# Editing a nanobody against a SUKH-4 family immunity protein

The starting design is a nanobody that sets all three of its binding loops against a largely helical surface of its target, a SUKH-4 family immunity protein. Every structure and every change in binding described here is computed, not measured.

Target: MTDIFGSAAVKRFPQETLPAALSDSDTRAFLSDVGFPCVTGRLLELDTTDLQHTGLHPVAEPFGKPDETDSTYFYLGSWQGARLLLNGRDGRVLQDGWSGIEDELAGSSLAQFVAMVRLYFWWRASWWSIEDTESDLRHWLNLIDPQAYETQGWQRVFEDYNFDDRV

Starting nanobody: QVQLVESGGGLVQAGGSLRLSCAASGRLGFVLSQGWFRQAPGKEREFVAVVNGLLFYTDYAHSVKGRFTISRDNAKNTVYLQMNSLKPEDTAVYYCAVRDLGRGGKAKDYWGQGTQVTVSS

Numbering runs sequentially along each chain, not by an antibody scheme. In the binder's CDR1 loop, Phe30 lies against the target's Ile4, Arg118, Leu119 and Trp122. In CDR2, Phe56 meets the target's own Phe30, Val34 and Arg118. CDR3 covers the target's Trp122, Trp127 and Trp140, and its Lys106 forms a salt bridge with the target's Asp136.

Each design is compared with the parent sequence, meaning the best so far. All edits are to the binder.

## Tyrosine in place of Phe30, proline in place of Leu55

Phe30 holds the mostly hydrophobic patch just described, while Leu55 rests on the target's Gln112. Does this design bind more tightly or more loosely than the parent sequence?

Far more loosely, by prediction, and it finds no reliable placement. A hydroxyl may be hard to bury there, or proline may distort CDR2.

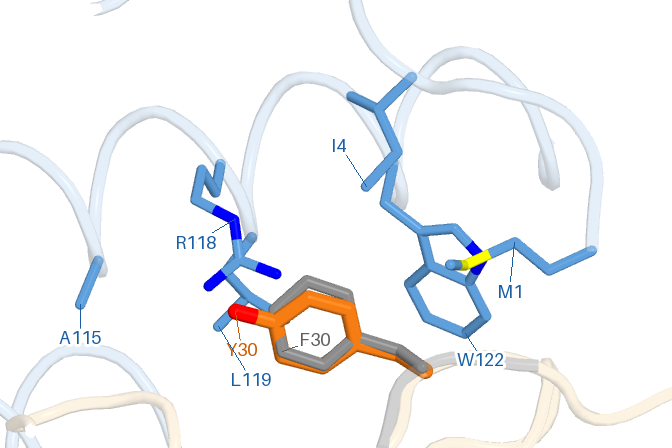
Tyrosine at binder position 30, overlaid on the parent's pose near target Ile4, Arg118, Leu119 and Trp122, with the old side chain gray, the new orange and the target blue. Each close-up shows one of several predicted models, with close polar atoms joined by dashes; the text counts only contacts that most of the models share.

## Proline in place of Gly102, methionine in place of Arg103

In CDR3, Gly102 grazes the target's Trp122, and Arg103 leans on its Trp127. Should we worry about binding?

Yes, it is predicted to worsen sharply. The pose is uncertain, so contacts cannot tell us why.

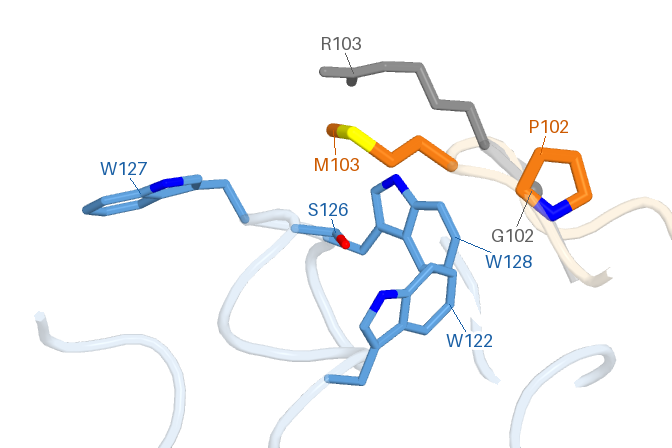
Binder Pro102 and Met103 with target Trp122, Trp127 and Trp128.

## Leucine in place of both Gly102 and Gly105

Gly102 has only its light touch on the target's Trp122, but Gly105 hydrogen-bonds through its backbone to the target's Trp140. Can this design out-bind the parent sequence?

No, it is expected to fall far short, with no dependable pose. Losing both glycines may restrict this loop's shape.

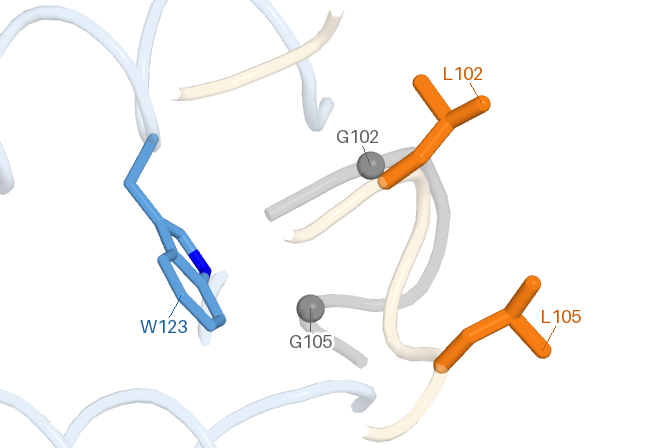
Binder Leu102 and Leu105, overlaid on the parent's pose beside target Trp123.

## Methionine in place of Arg103, serine in place of Gly104, leucine in place of Gly105

These neighbors respectively lie on the target's Trp127, brush its Asp136 and bond to its Trp140. If built, would this design beat the parent sequence?

Probably not; it is predicted to trail badly. Its placement is unresolved, and no single edit can be blamed.

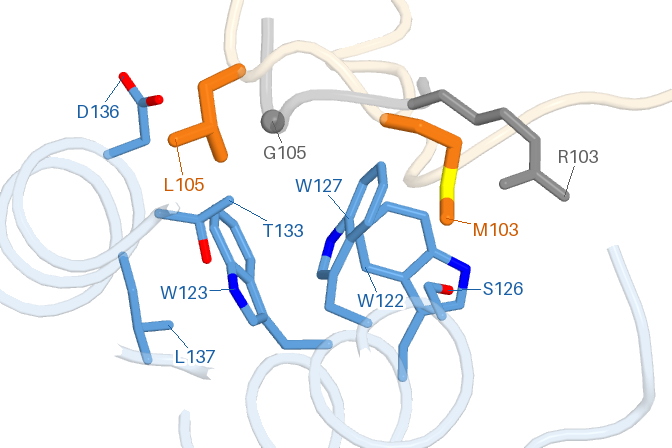
Binder Met103 and Leu105, overlaid on the parent's pose near target Trp122, Trp127, Asp136 and Leu137.

## Leucine in place of Arg27, glutamate in place of Leu28, isoleucine in place of Ala107

The two CDR1 residues make no lasting contact, while Ala107 in CDR3 sits against the target's Trp140. Does binding rise?

No, predicted binding falls steeply, and no clear pose emerges. Isoleucine may crowd the tryptophan, though the other edits could reshape CDR1.

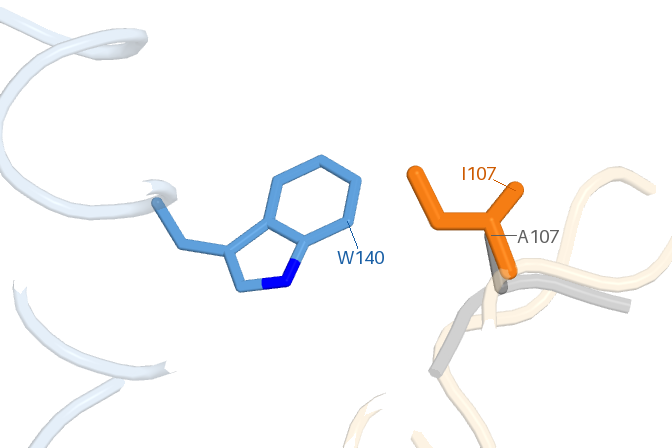
Binder Ile107, overlaid on the parent's pose beside target Trp140.

## Leucine in place of Gly53, methionine in place of Arg103

Gly53 in CDR2 makes a backbone hydrogen bond to the target's Arg118, and Arg103 lies along its Trp127. Tighter or looser?

Much tighter, by prediction, and this becomes the parent sequence. Leu53 keeps the hydrogen bond, Met103 only skims the target's Trp128, and the binder's Leu54 gains contact with the target's Ala115. Leucine may settle CDR2 against that helix, but neither edit is tested alone.

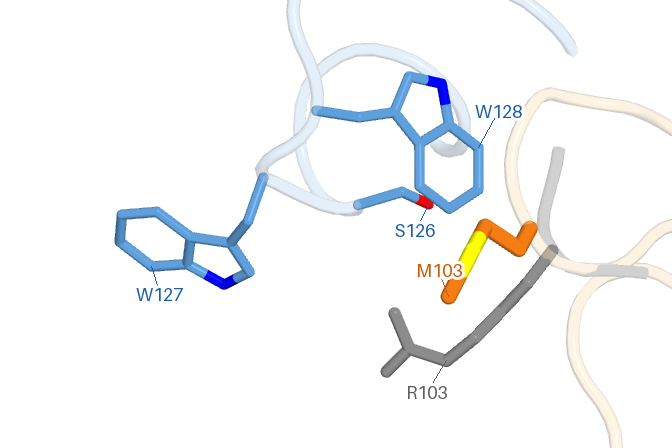
Binder Met103 with target Ser126, Trp127 and Trp128.

## Valine in place of Gly29, leucine in place of Phe56, methionine in place of Gly102

Gly29's backbone hydrogen-bonds to the target's Trp122, Phe56 lies on its Phe30 and Val34, and Gly102 brushes its Trp122 and Trp128. Might these edits wreck binding?

Yes, a large loss is predicted, with no trustworthy pose. One possibility is that leucine covers the hydrophobic patch less well than an aromatic ring.

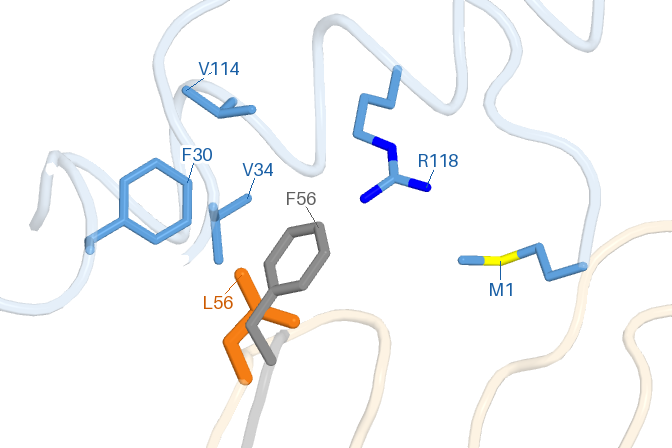
Binder Leu56 with target Met1, Phe30, Val34 and Arg118.

## Arginine in place of Gly29, phenylalanine in place of Leu101

Gly29 bonds to the target's Trp122, and Leu101 in CDR3 spans its Trp122 and Trp140. Can this pair outdo the parent sequence?

No, it computes as far weaker. Phe101 adds the target's Trp123, and the backbones of the binder's Gly104 and Gly105 bond to the target's Asp136. Yet Arg29 scarcely reaches Trp122, Gly105 loses its bond to Trp140, and the Lys106 salt bridge breaks. The larger ring may push CDR3 out of position.

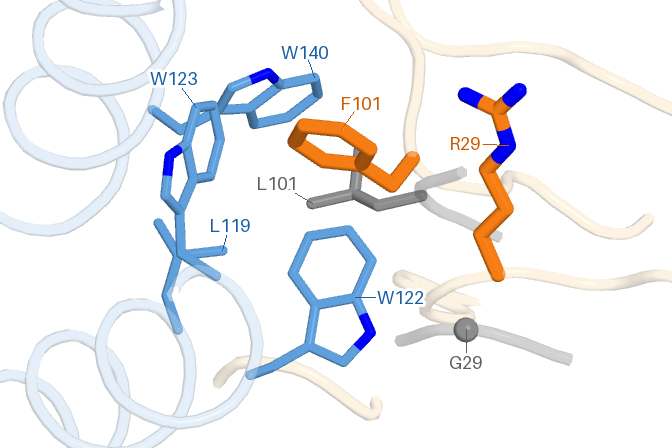
Binder Arg29 and Phe101 with target Trp122, Trp123 and Trp140.

## Glutamate in place of Phe30, methionine in place of Leu54

Phe30 occupies the patch around the target's Leu119, and Leu54 touches its Ala115 and Ile144. Would this design, once made, beat the parent sequence?

Probably not; predicted binding is weaker. The nanobody docks differently, with Glu30 against the target's Gly41 and bonded to its Arg42 backbone, and Met54 on its Leu43, Phe121 and Ala125. A carboxylate probably suits the original greasy patch poorly.

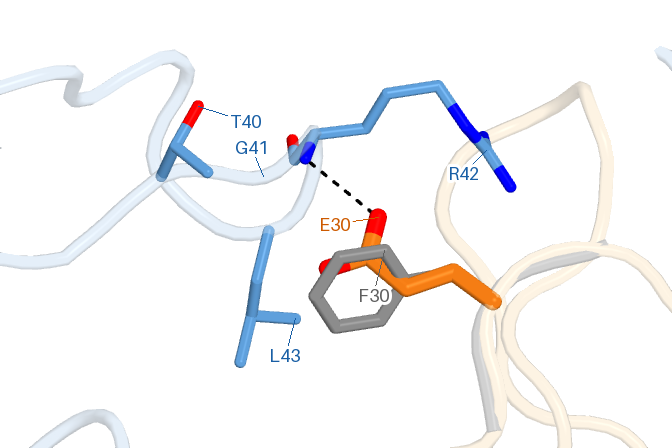
Binder Glu30 near target Gly41, Arg42 and Leu43, with the parent overlaid on the new pose.

## Serine in place of Phe30, isoleucine in place of Val31, histidine in place of Gly104

Besides Phe30's patch, the contacts here are faint: Val31 with the target's Arg118, and Gly104 with its Trp123, Trp128, Thr133 and Asp136. Does binding go up?

No, it is predicted to drop heavily, and the placement is doubtful. Serine is probably too small and polar to replace the ring.

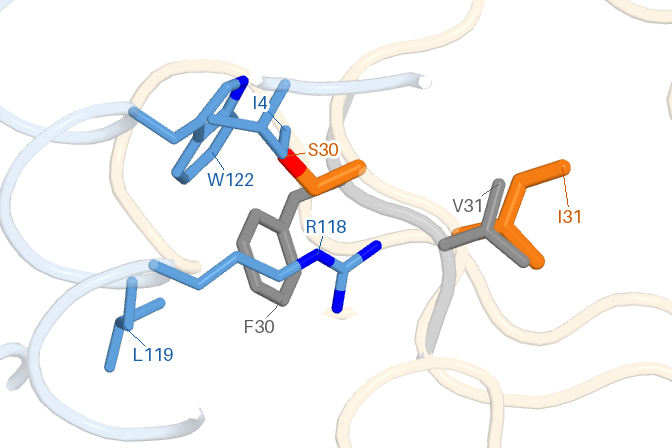
Binder Ser30 and Ile31, overlaid on the parent's pose near target Ile4, Arg118, Leu119 and Trp122.

## Tryptophan in place of Gly29, proline in place of Leu101, arginine in place of Gly104

Gly29 and Leu101 both engage the target's Trp122, Leu101 also meets its Trp140, and Gly104 hovers near its Asp136. Is the grip tighter or looser?

Much looser, the prediction says, without a settled pose. Proline may cover the tryptophans poorly, and the two bulky additions may not fit.

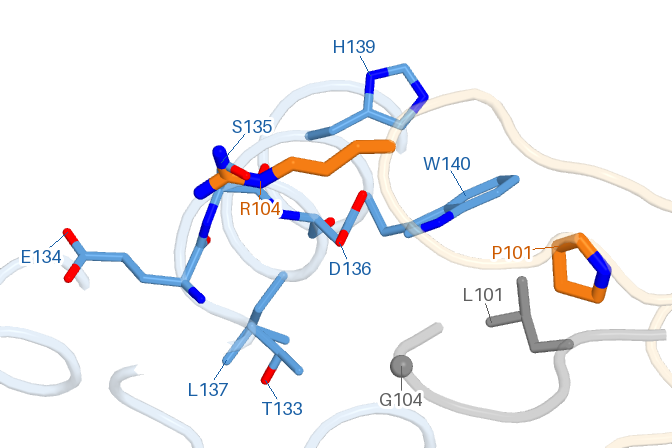
Binder Pro101 and Arg104, overlaid on the parent's pose near target Thr133, Asp136 and Trp140.

## Phenylalanine in place of Leu101, valine in place of Gly102

Leu101 bridges the target's Trp122 and Trp140, while Gly102 skims its Trp122 and Trp128. Is there cause for concern?

Yes, binding is expected to suffer greatly, and the pose is unclear. Both designs with Phe101 lose, which suggests crowding, though each carries another edit.

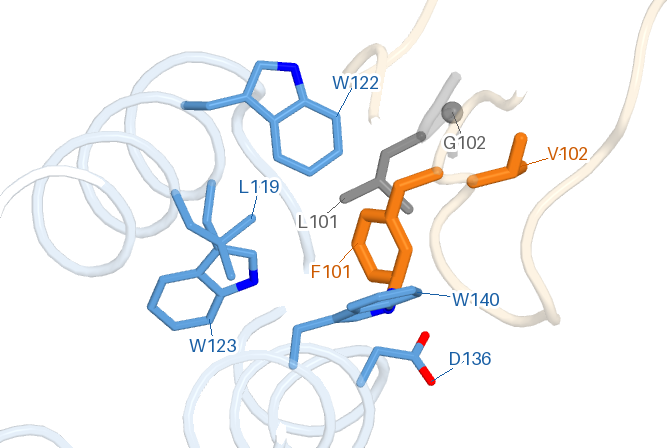
Binder Phe101 and Val102 with target Trp122, Trp123 and Trp140.

## Phenylalanine in place of Leu54, methionine in place of Gly102

Leu54 fits against the target's Ala115 and Ile144, and Gly102 lies lightly by its Trp122 and Trp128. Can larger side chains win here?

No, this design is predicted to lag far behind, with no firm placement. Either residue may exceed the available room.

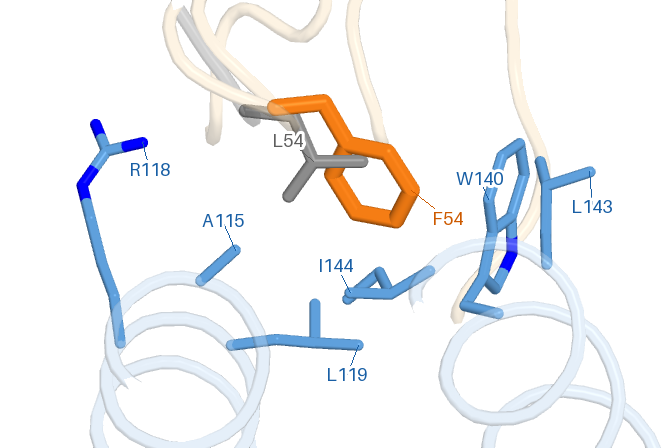
Binder Phe54 with target Ala115, Leu119, Trp140 and Ile144.

## Arginine in place of both Gly29 and Gly105

These glycines make backbone hydrogen bonds to the target's Trp122 and Trp140, respectively. If built, would this design come out ahead?

Probably not; it computes as weaker. Arg29 keeps its bond and lies against Trp122. Arg105 forms a salt bridge with the target's Asp136, touches its His139 and bonds to its Ser135 backbone. The binder's Gly104 takes over the Trp140 bond, and Leu101 reaches the target's Trp123. But Lys106 loses Asp136, so the new salt bridge may merely replace the old one.

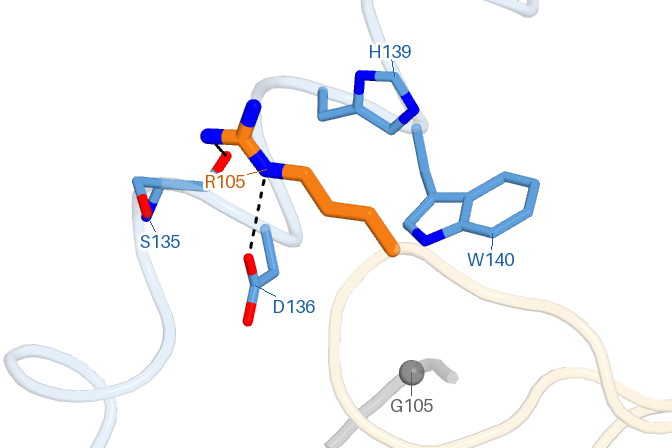
Binder Arg105 near target Ser135, Asp136, His139 and Trp140, with the parent overlaid on the new pose.

## Arginine in place of Val31, isoleucine in place of Leu101, proline in place of Gly105

Val31 grazes the target's Arg118, Leu101 rests on its Trp122 and Trp140, and Gly105 bonds to that same Trp140. Does binding increase?

No, a steep fall is predicted. The nanobody shifts: Arg31 pairs with the target's Glu45, Ile101 meets its Gly81, and Pro105 meets its Thr54, His57 and Tyr75. Repulsion between Arg31 and the target's Arg118, or a kinked CDR3, may disfavor the original pose.

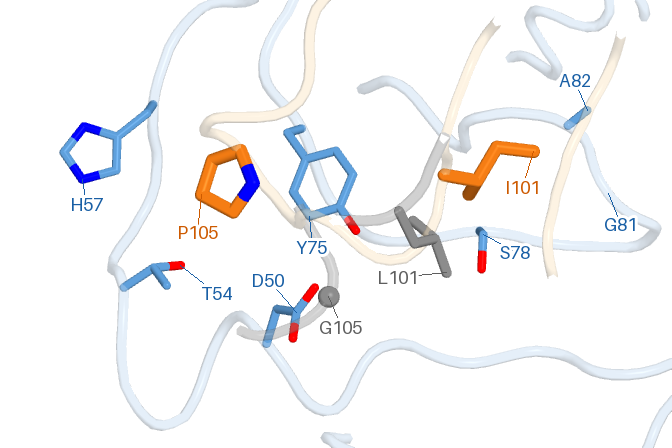
Binder Ile101 and Pro105 near target Thr54, His57, Tyr75 and Gly81, with the parent overlaid on the new pose.

## Proline in place of Gly102, serine in place of Gly104, leucine in place of Gly105

Gly102 and Gly104 make glancing contacts around the target's Trp128, and Gly105 holds the backbone bond to its Trp140. Does this design bind more tightly or more loosely?

More tightly, by prediction, and all three edits are kept. Leu105 preserves that bond and nestles against the target's Trp122, Thr133, Asp136 and Leu137, while Pro102 and Ser104 touch only lightly. The binder's Gly29 and Leu101 lose Trp122, and Lys106 lies less closely on Asp136. Leucine may fill a hollow while proline steadies the loop. Each edit appeared earlier in a losing design, so the combination, or the parent's Leu53, probably matters.

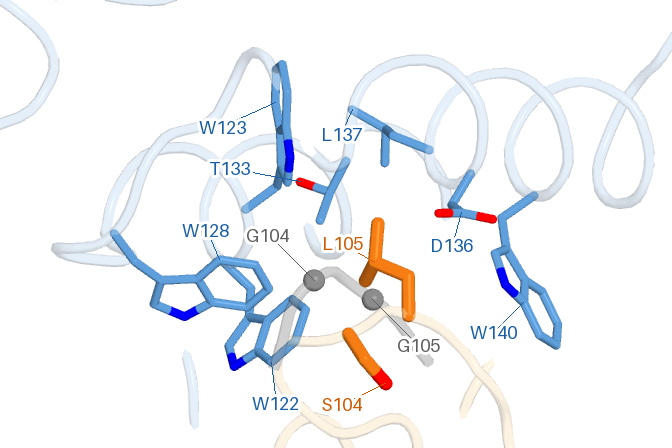
Binder Ser104 and Leu105 with target Trp122, Thr133, Asp136, Leu137 and Trp140.

## What this target wants

The best design overall carries Leu53, Pro102, Met103, Ser104 and Leu105. It is predicted to bind far better than the starting design, with moderate confidence in its modelled interface.

Final nanobody: QVQLVESGGGLVQAGGSLRLSCAASGRLGFVLSQGWFRQAPGKEREFVAVVNLLLFYTDYAHSVKGRFTISRDNAKNTVYLQMNSLKPEDTAVYYCAVRDLPMSLKAKDYWGQGTQVTVSS

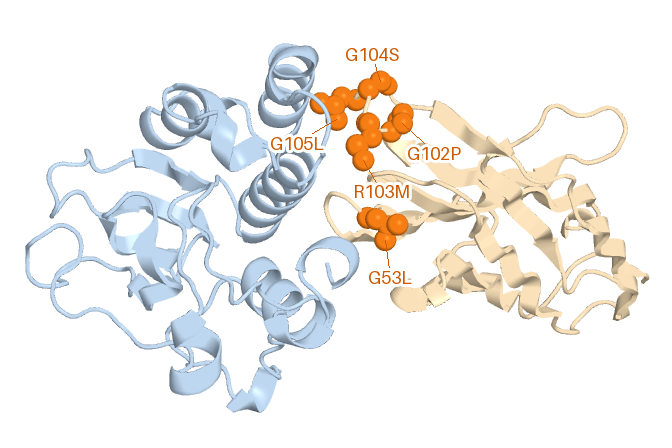
The final complex, with the target pale blue, the binder pale orange and the changed side chains as orange spheres.

The predictions favor hydrophobic coverage of the target's helices. On the binder, that means phenylalanine at 30 against the target's Leu119 and Trp122, phenylalanine at 56 against its Phe30 and Val34, and leucine at 54 against its Ala115 and Ile144. The target's Trp140 is best served by the binder's aliphatic Leu32, Leu101 and Ala107. Leucines at binder positions 53 and 105 retain backbone bonds to the target's Arg118 and Trp140, with Leu105 favored alongside Pro102, Met103 and Ser104. The binder's Lys106 supplies a positive charge for the target's Asp136.

The predictions disfavor designs with polar replacements for the binder's Phe30, changes to its Gly29, Leu54 or Leu101, or leucine, valine or methionine at 102. Since every design combines edits, these cautions apply most firmly to the combinations tried.